Mutating a nanobody against a TfoX/Sxy family protein

The target, a TfoX/Sxy family protein from Hyphomicrobiales (possibly one domain of it): MAVSKEFAECLREQFSVVPGSETRRMFGGVGVFRHGLMYALGTSGGRLAFKTDSETIPAFEAAHCEEWIHTRANGTTARMGYWYAPDYILDDPEAFEKWAFEAYVTAVRADSRKPAGKRKLK

The starting binder, a 119-residue nanobody: QVQLAETGGGLVQPGGARTLSCAASESVSSFEIIGWYRQAPGKPRELVAEILVGDLIAYGDSLKGRFTISRDNAANTVNLQMNNLAPEDTALYYCNAILKEGFLSSSYWGQGTQVTVSS

A model of the two together, with the target as the first chain:
């Protein structure tokens, strides 16, 4: 299912609190990028998820969030390293900013661990 | 609580240069991200330059290589060298730092320093 125009516009507006962020329509969803790194996404089900790693997952667990489980076309599932955002931040721009920046920092950490020729940041 | 203080603003002639400095209450090497934003009247705040984890640097698209960001560990500042300034660079320039506090990163802003390029 494609993401609605209303949801895609909502994400673009929400992520304006993180200057330099771009939303891109993607197959089955919306990706959120900064400096070419994807750090958040809107699922086809209309939910926001953030990129995570071992340093950030405890905060999502403490907020009682769920891990996003991607279902492929053939019915298999994958853990993509994204967790659904806490509901409370959707109406709290200051909290939204904190969670979004943490997700972006997570994407930067992941990029910095790649071989130099594979990094998006130079 | 992190405190950031910007200095170096003022009136500049077109084509001129200026260096802005951001002094921080924490070691400038301890931030996950530290950098500069600007906001012109009636416009959204935009990224100018930032230093990221692993000493990576990102610049805002509108700058076209005229600006250089650097860290000065001895002075404990993050500096923005601005060259070939034009009236469209007139803005309030803010220092911003991201520091990991517990499981989340917190954003801190300075009060800003005004750069005005005469028209």
């Amino acid at each position: 299912m494609a993401v609605s125009k209303e949801f895609a516009e909502c994400l673009r507006e929400q992520f304006s609190v993180v200057p330099g962020s771009e939303t891109r329509r993607m197959f089955g969803g919306v990706g959120v990028f900064r400096h070419g790194l994807m750090y958040a996404l809107g699922t086809s089900g209309g939910r926001l998820a953030f990129k995570t790693d071992s340093e950030t997952i405890p905060a999502f667990e403490a907020a009682h969030c769920e891990e996003w489980i991607h279902t492929r076309a053939n019915g298999t599932t994958a853990r993509m390293g994204y967790w659904y955002a806490p509901d409370y931040i959707l109406d709290d721009p200051e909290a939204f900013e904190k969670w979004a920046f943490e997700a972006y920092v997570t994407a930067v950490r992941a990029d910095s661990r790649k071989p130099a020729g594979k990094r998006k940041l130079k | 609580q992190v405190q950031l203080a910007e200095t170096g603003g003022g009136l500049v002639q077109p084509g001129g240069a200026r260096t802005l400095s951001c002094a921080a209450s924490e070691s400038v090497s301890s931030f996950e991200i530290i950098g500069w934003y600007r906001q012109a009247p009636g416009k959204p705040r935009e990224l100018v330059a930032e230093i990221l984890v692993g000493d990576l640097i990102a610049y805002g698209d509108s700058l076209k290589g005229r600006f250089t960001i650097s860290r000065d560990n001895a002075a404990n500042t993050v500096n923005l060298q601005m060259n070939n300034l034009a009236p469209e660079d007139t803005a309030l320039y803010y220092c911003n730092a991201i520091l990991k506090e517990g499981f989340l990163s917190s954003s801190y802003w300075g009060q800003g320093t005004q750069v005005t390029v005469s028209s």

The site lay on the target's helix running through E97 to R109, with the nearby P19, R34, H35 and A59. Numbering is sequential along each chain and follows no antibody scheme. All structures and outcomes here were computed from models of the interface, and none was measured.

At the start, the binder's CDR1 placed E32 and I33 against the target's V105. In CDR2, E50 formed a salt bridge to the target's R34 and L52 rested on its V108. Framework Y37 met the target's P19 and R34. From CDR3, I98 covered the target's F101, K100 and S105 engaged its E102, and F103 and L104 reached its A59 and W99, respectively.

1. S107Q scored level with the starting design. The serine, in CDR3, had only grazed the target's E97. A glutamine offers more reach, but the mutant could not be placed reliably on the target, so there were no new contacts to interpret. The starting design was kept.

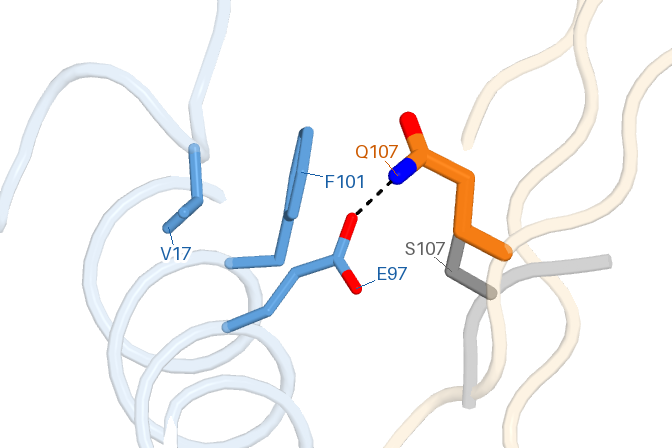
S107Q beside the target's V17, E97 and F101, with the old side chain in gray, the new one in orange and target residues in blue. In every panel, a dashed line is a polar contact in that particular model; the text counts only contacts that most of the models share.

2. E32Q+F103L came out ahead of the starting design in the prediction. In CDR1, E32 had formed a salt bridge with the target's R109 but also sat near the like charge of its E102. Glutamine gave up both and stayed against the target's V105. In CDR3, leucine touched the target's P58 and A59 just as phenylalanine had, and the binder's V53 gained contact with the target's V108. Relief of charge repulsion may have helped, though neither mutation was tested alone. This became the best design so far.

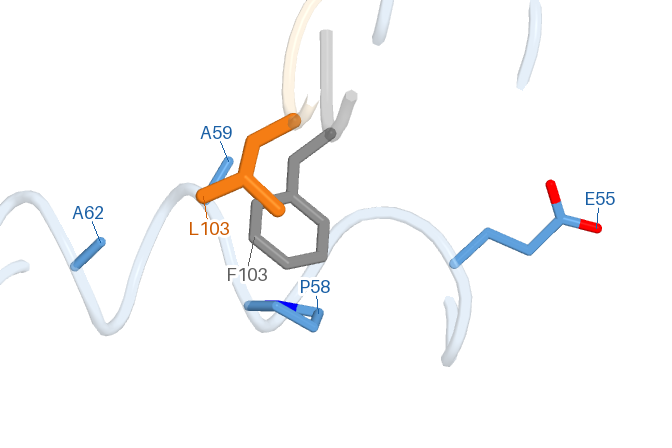
F103L with the target's E55, P58, A59 and A62.

3. S105D scored far below the best design so far. This CDR3 serine had hydrogen-bonded to the target's E102, with its backbone also taking part. The aspartate mutant gave no dependable binding geometry. Most likely, replacing a hydroxyl donor with a carboxylate set two negative charges against each other.

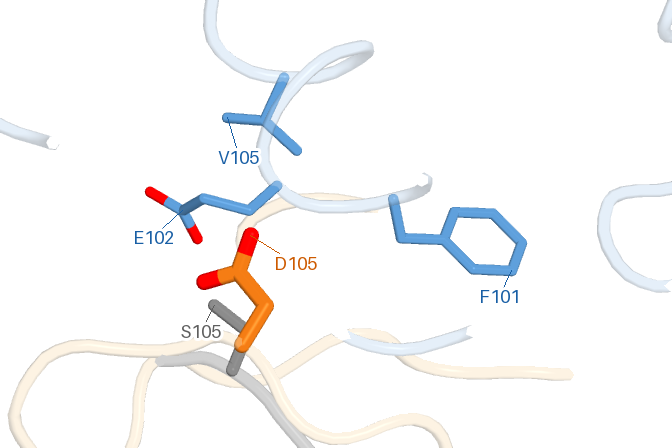
S105D with the target's F101, E102 and V105.

4. L56S left predicted binding essentially unchanged and was not carried forward. In CDR2, the leucine had lain against S112 and L121 near the target's C-terminus, and serine retained only the L121 contact. A large hydrophobic side chain seemed dispensable here.

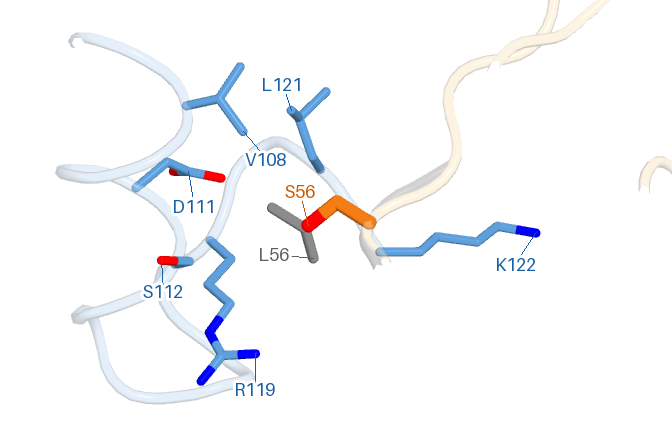
L56S among target residues including S112, L121 and K122.

5. With I33V+E50N, the modelled interface deteriorated sharply. I33 in CDR1 had nestled against the target's F101, Y104 and V105, while E50 in CDR2 had paired with its R34. The candidate had no trustworthy docked structure. Trimming a hydrophobic side chain and removing a complementary charge could each be costly, and their effects could not be separated.

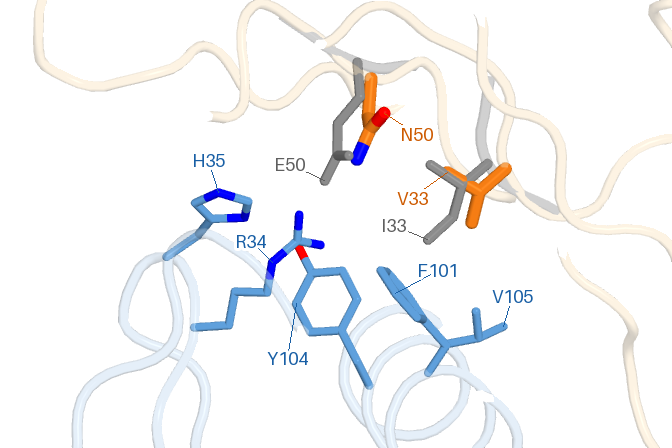
I33V+E50N with the target's R34, H35, F101, Y104 and V105.

6. L52Y+L104H was predicted to diminish binding. In CDR2, tyrosine kept the leucine's contacts with the target's Y104 and V108, added a hydrogen bond to that Y104 and reached the target's L121. In CDR3, histidine stayed against the target's W99. However, the binder's V53 lost the target's V108. The bulkier ring may have displaced its neighbor, or histidine may have been too polar beside the tryptophan. Either way, the added contacts did not yield a better design.

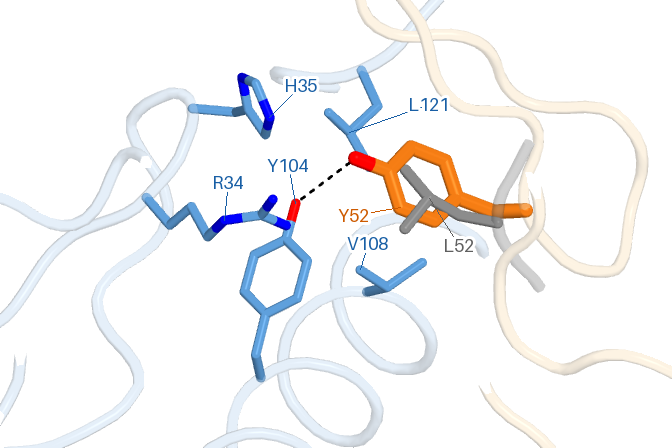
L52Y with the target's R34, H35, Y104, V108 and L121.

7. S105T came out behind the best design so far in the prediction. Threonine still touched the target's E102 but lost the serine's hydrogen bonds to it, bonding instead to the backbone of the target's K98. The extra methyl group probably altered how the hydroxyl could sit. Together with the aspartate result, this suggested a position that needed a small donor aimed at the glutamate.

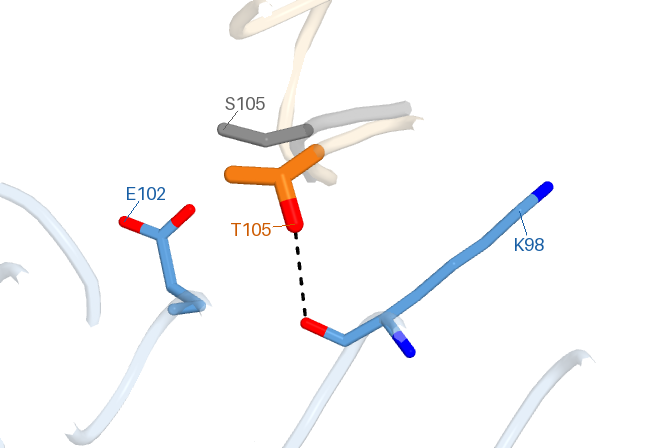
S105T with the target's K98 and E102.

8. Y59D made no appreciable difference to the prediction and was not kept. This CDR2 tyrosine had only brushed the target's H35, and aspartate made no consistent contact at all. The position appeared peripheral enough to tolerate a large change in size and charge.

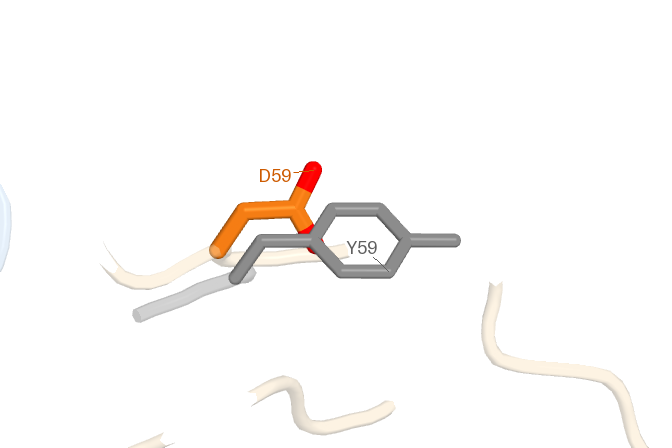
Y59D, with no target residue close enough to be drawn.

9. S107Q, now made on the E32Q+F103L background, was predicted to boost binding. Where serine had hardly reached the target's E97, the longer glutamine donated a hydrogen bond to it. The binder's L104 also gained contacts with the target's A59 and K98, suggesting that CDR3 had settled more closely. The same mutation had been neutral in the first candidate, so its value apparently depended on the surrounding sequence. This became the best design so far.

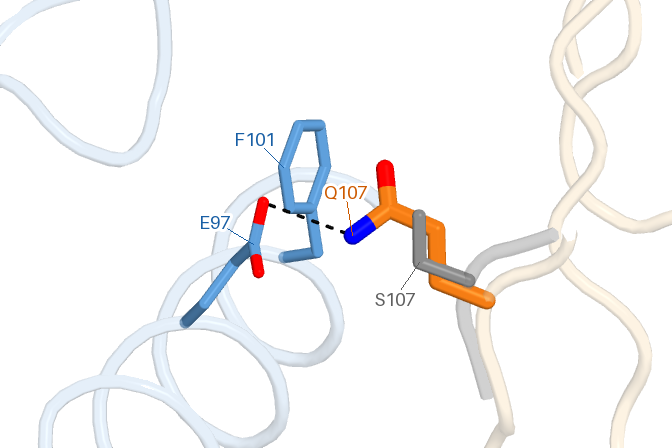
S107Q with the target's E97 and F101.

10. L104G scored well below the best design so far. The leucine had lain among the target's A59, K98, W99 and E102, whereas glycine made only glancing contact with K98 and E102. The binder's L103 also lost the target's P58, and its S105 lost the backbone hydrogen bond to the target's E102. In this version of CDR3, nothing appeared to take over the leucine's contact with the tryptophan, and the loop probably loosened.

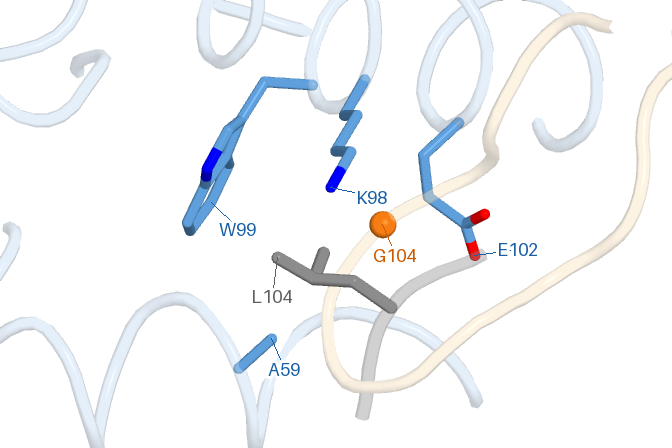
L104G with the target's A59, K98, W99 and E102.

11. Q32Y+Q107M was predicted to diminish binding greatly. In CDR1, tyrosine remained on the target's V105 and added a hydrogen bond to its E55. In CDR3, methionine lay against the target's E97 and F101 but could not reproduce the glutamine's hydrogen bond. The salt bridge from the binder's K100 to the target's E102 also disappeared. Losing these polar links to the helix plausibly outweighed the new contacts, although the cost could not be assigned to either mutation.

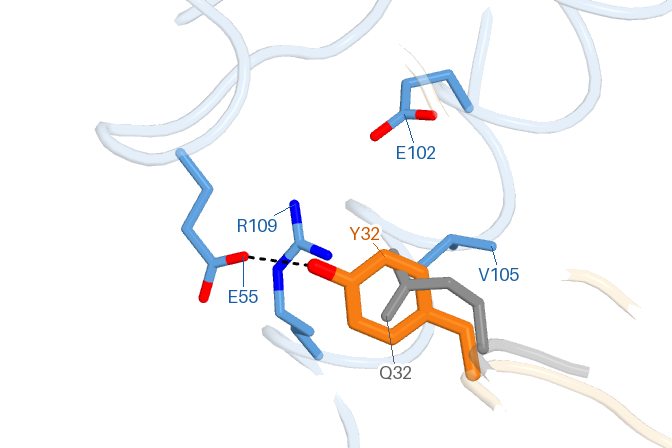
Q32Y with the target's E55, E102, V105 and R109.

12. For L56I+S106A, the modelled interface deteriorated markedly. In the best design so far, L56 had touched the target's S112, R119, L121 and K122, and isoleucine kept only S112 and L121. In CDR3, alanine lost the serine's faint contact with the target's K98, while the binder's Q107 gained the target's F101. Since serine had been tolerated at binder position 56, reduced contact there was a poor explanation for so large a drop. Isoleucine's branching near the backbone might have disturbed CDR2, but this was not tested alone.

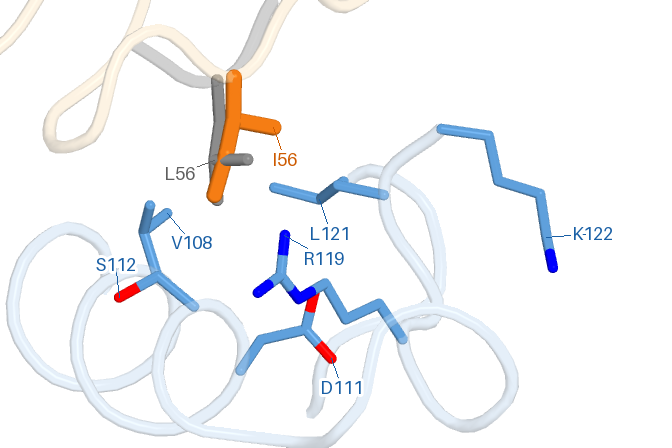
L56I among target residues including S112, R119, L121 and K122.

13. E50D came out far behind in the prediction. Aspartate preserved the salt bridge to the target's R34, while the binder's L52 lost the target's Y104 and framework L47 gained its H35. These shifts only partly accounted for the result. A side chain shorter by one carbon may have held the arginine only by pulling CDR2 out of position, which would make length as important as charge.

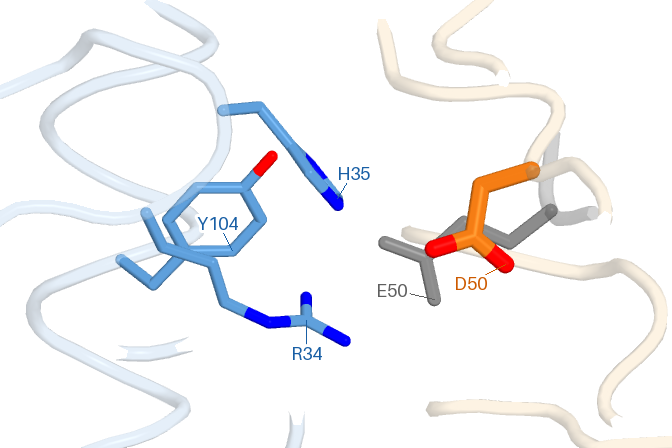
E50D with the target's R34, H35 and Y104.

14. I57V+L104I scored far below the best design so far. In CDR2, I57 had merely skimmed the target's L121 and K122, and valine skimmed only K122. The larger change was in CDR3, where isoleucine kept the target's W99 but lost the leucine's contacts with its A59, K98 and E102. The differently branched isomer probably fitted this surface less well, though the valine could also have contributed.

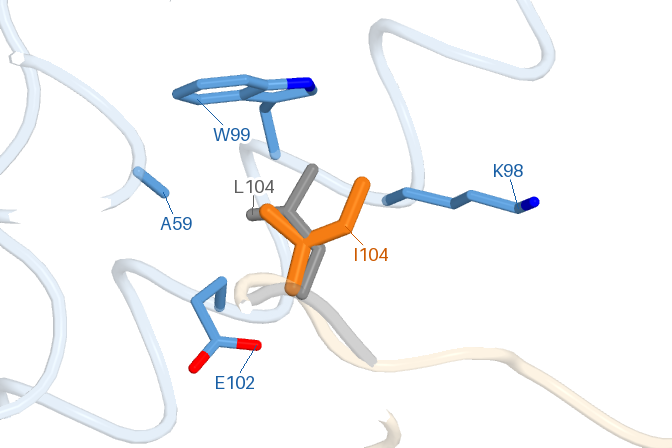
L104I with the target's A59, K98, W99 and E102.

15. With A58I+S106A, the modelled interface improved. In CDR2, isoleucine presented a larger hydrophobic side chain to the target's H35, which alanine had already touched. A106 stayed at the fringe of the target's K98, as serine had. The binder's E50 gained a hydrogen bond to the target's H35, and its S105 settled against the target's F101 and E102. In exchange, the binder's L52, V53 and L56 lost the target's Y104, R109 and S112, respectively. A better fit around the histidine was a plausible cause, but A58I was never isolated. The pair was carried into the best design so far.

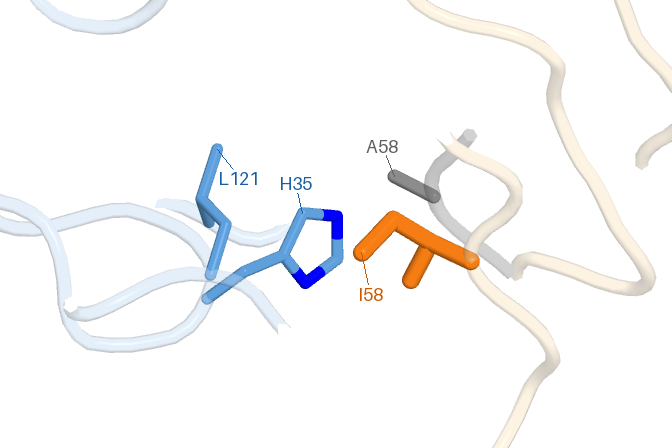
A58I with the target's H35 and L121.

16. L56I+S105D was predicted to diminish binding severely. The binder's L56 had rested on the target's L121 and K122, and its S105 had touched the target's F101 and hydrogen-bonded to its E102. The modelling found no convincing placement for the mutant. S105D had been very costly by itself, so repulsion from the glutamate could have been enough, leaving the role of L56I unresolved.

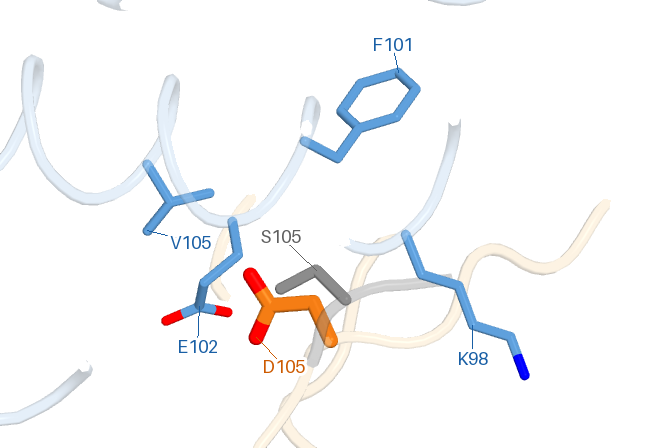
S105D with the target's K98, F101, E102 and V105.

17. L103V+L104G came out ahead of the best design so far in the prediction. Glycine again gave up the leucine's contact with the target's W99 and only brushed its K98 and E102. This time, however, V103 reached the target's W99 as well as the A59 that L103 had touched. The binder's S105 formed a backbone-to-backbone hydrogen bond with the target's K98, and its A106 closed onto the same lysine. S105 lost some contact with the target's E102 but kept its hydrogen bond. Glycine's flexibility may have let the loop rearrange while valine took over the tryptophan, although A58I+S106A also distinguished this candidate from the earlier glycine mutant. Both mutations were kept.

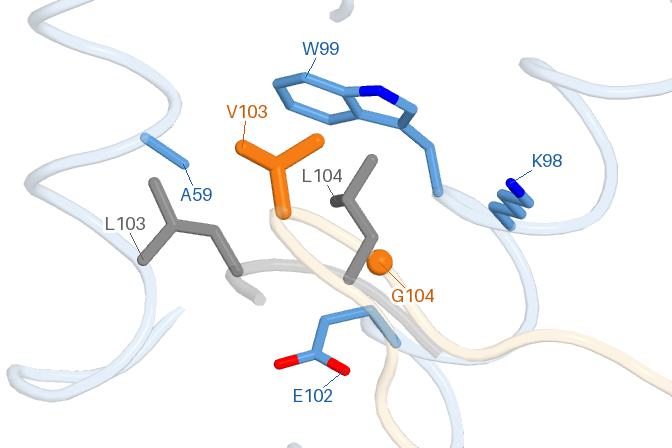
L103V+L104G with the target's A59, K98, W99 and E102.

That last candidate was the best overall. It carried E32Q+A58I+F103V+L104G+S106A+S107Q relative to the start, scored far above the starting design and had a confidently modelled interface.

The final sequence: QVQLAETGGGLVQPGGARTLSCAASESVSSFQIIGWYRQAPGKPRELVAEILVGDLIIYGDSLKGRFTISRDNAANTVNLQMNNLAPEDTALYYCNAILKEGVGSAQYWGQGTQVTVSS

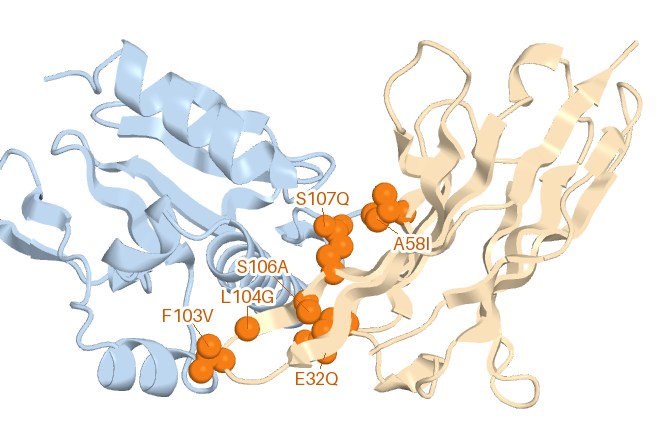
The whole final complex, with the target in pale blue, the binder in pale orange and side chains that differ from the start as orange spheres.

The predictions favored a binder that met the acidic residues of the target's helix with complementary partners. These were serine at binder position 105 and lysine at 100 for the target's E102, and glutamine at 107 for its E97. In the final model, that glutamine also bonded to the backbone of the target's V17. At binder position 32, neutral glutamine was part of a favored pair. Beside the target's R34 and H35, the predictions favored a full-length glutamate at binder position 50, accompanied by Y37 and I58.

Aliphatic side chains supplied much of the rest: the binder's I33 on the target's Y104, I98 on its F101, and L52 and V53 on its V108. Like Y37 and K100, the binder's I98 and V53 were never varied, so their importance rested on modelled contacts alone. The target's W99 appeared to need a hydrophobic partner from CDR3, either L104 or V103 with glycine following it. Binder positions 56 and 59 tolerated serine and aspartate, respectively.

The predictions argued against aspartate or threonine at binder position 105, shortening E50, and removing L104 with nothing else to cover the target's tryptophan. Pairs containing tyrosine at 32 or 52, or isoleucine at 56 or 104, also fared poorly. Side-chain length and shape seemed to matter as much as chemical class, and a mutation's predicted effect could change with the rest of the binder.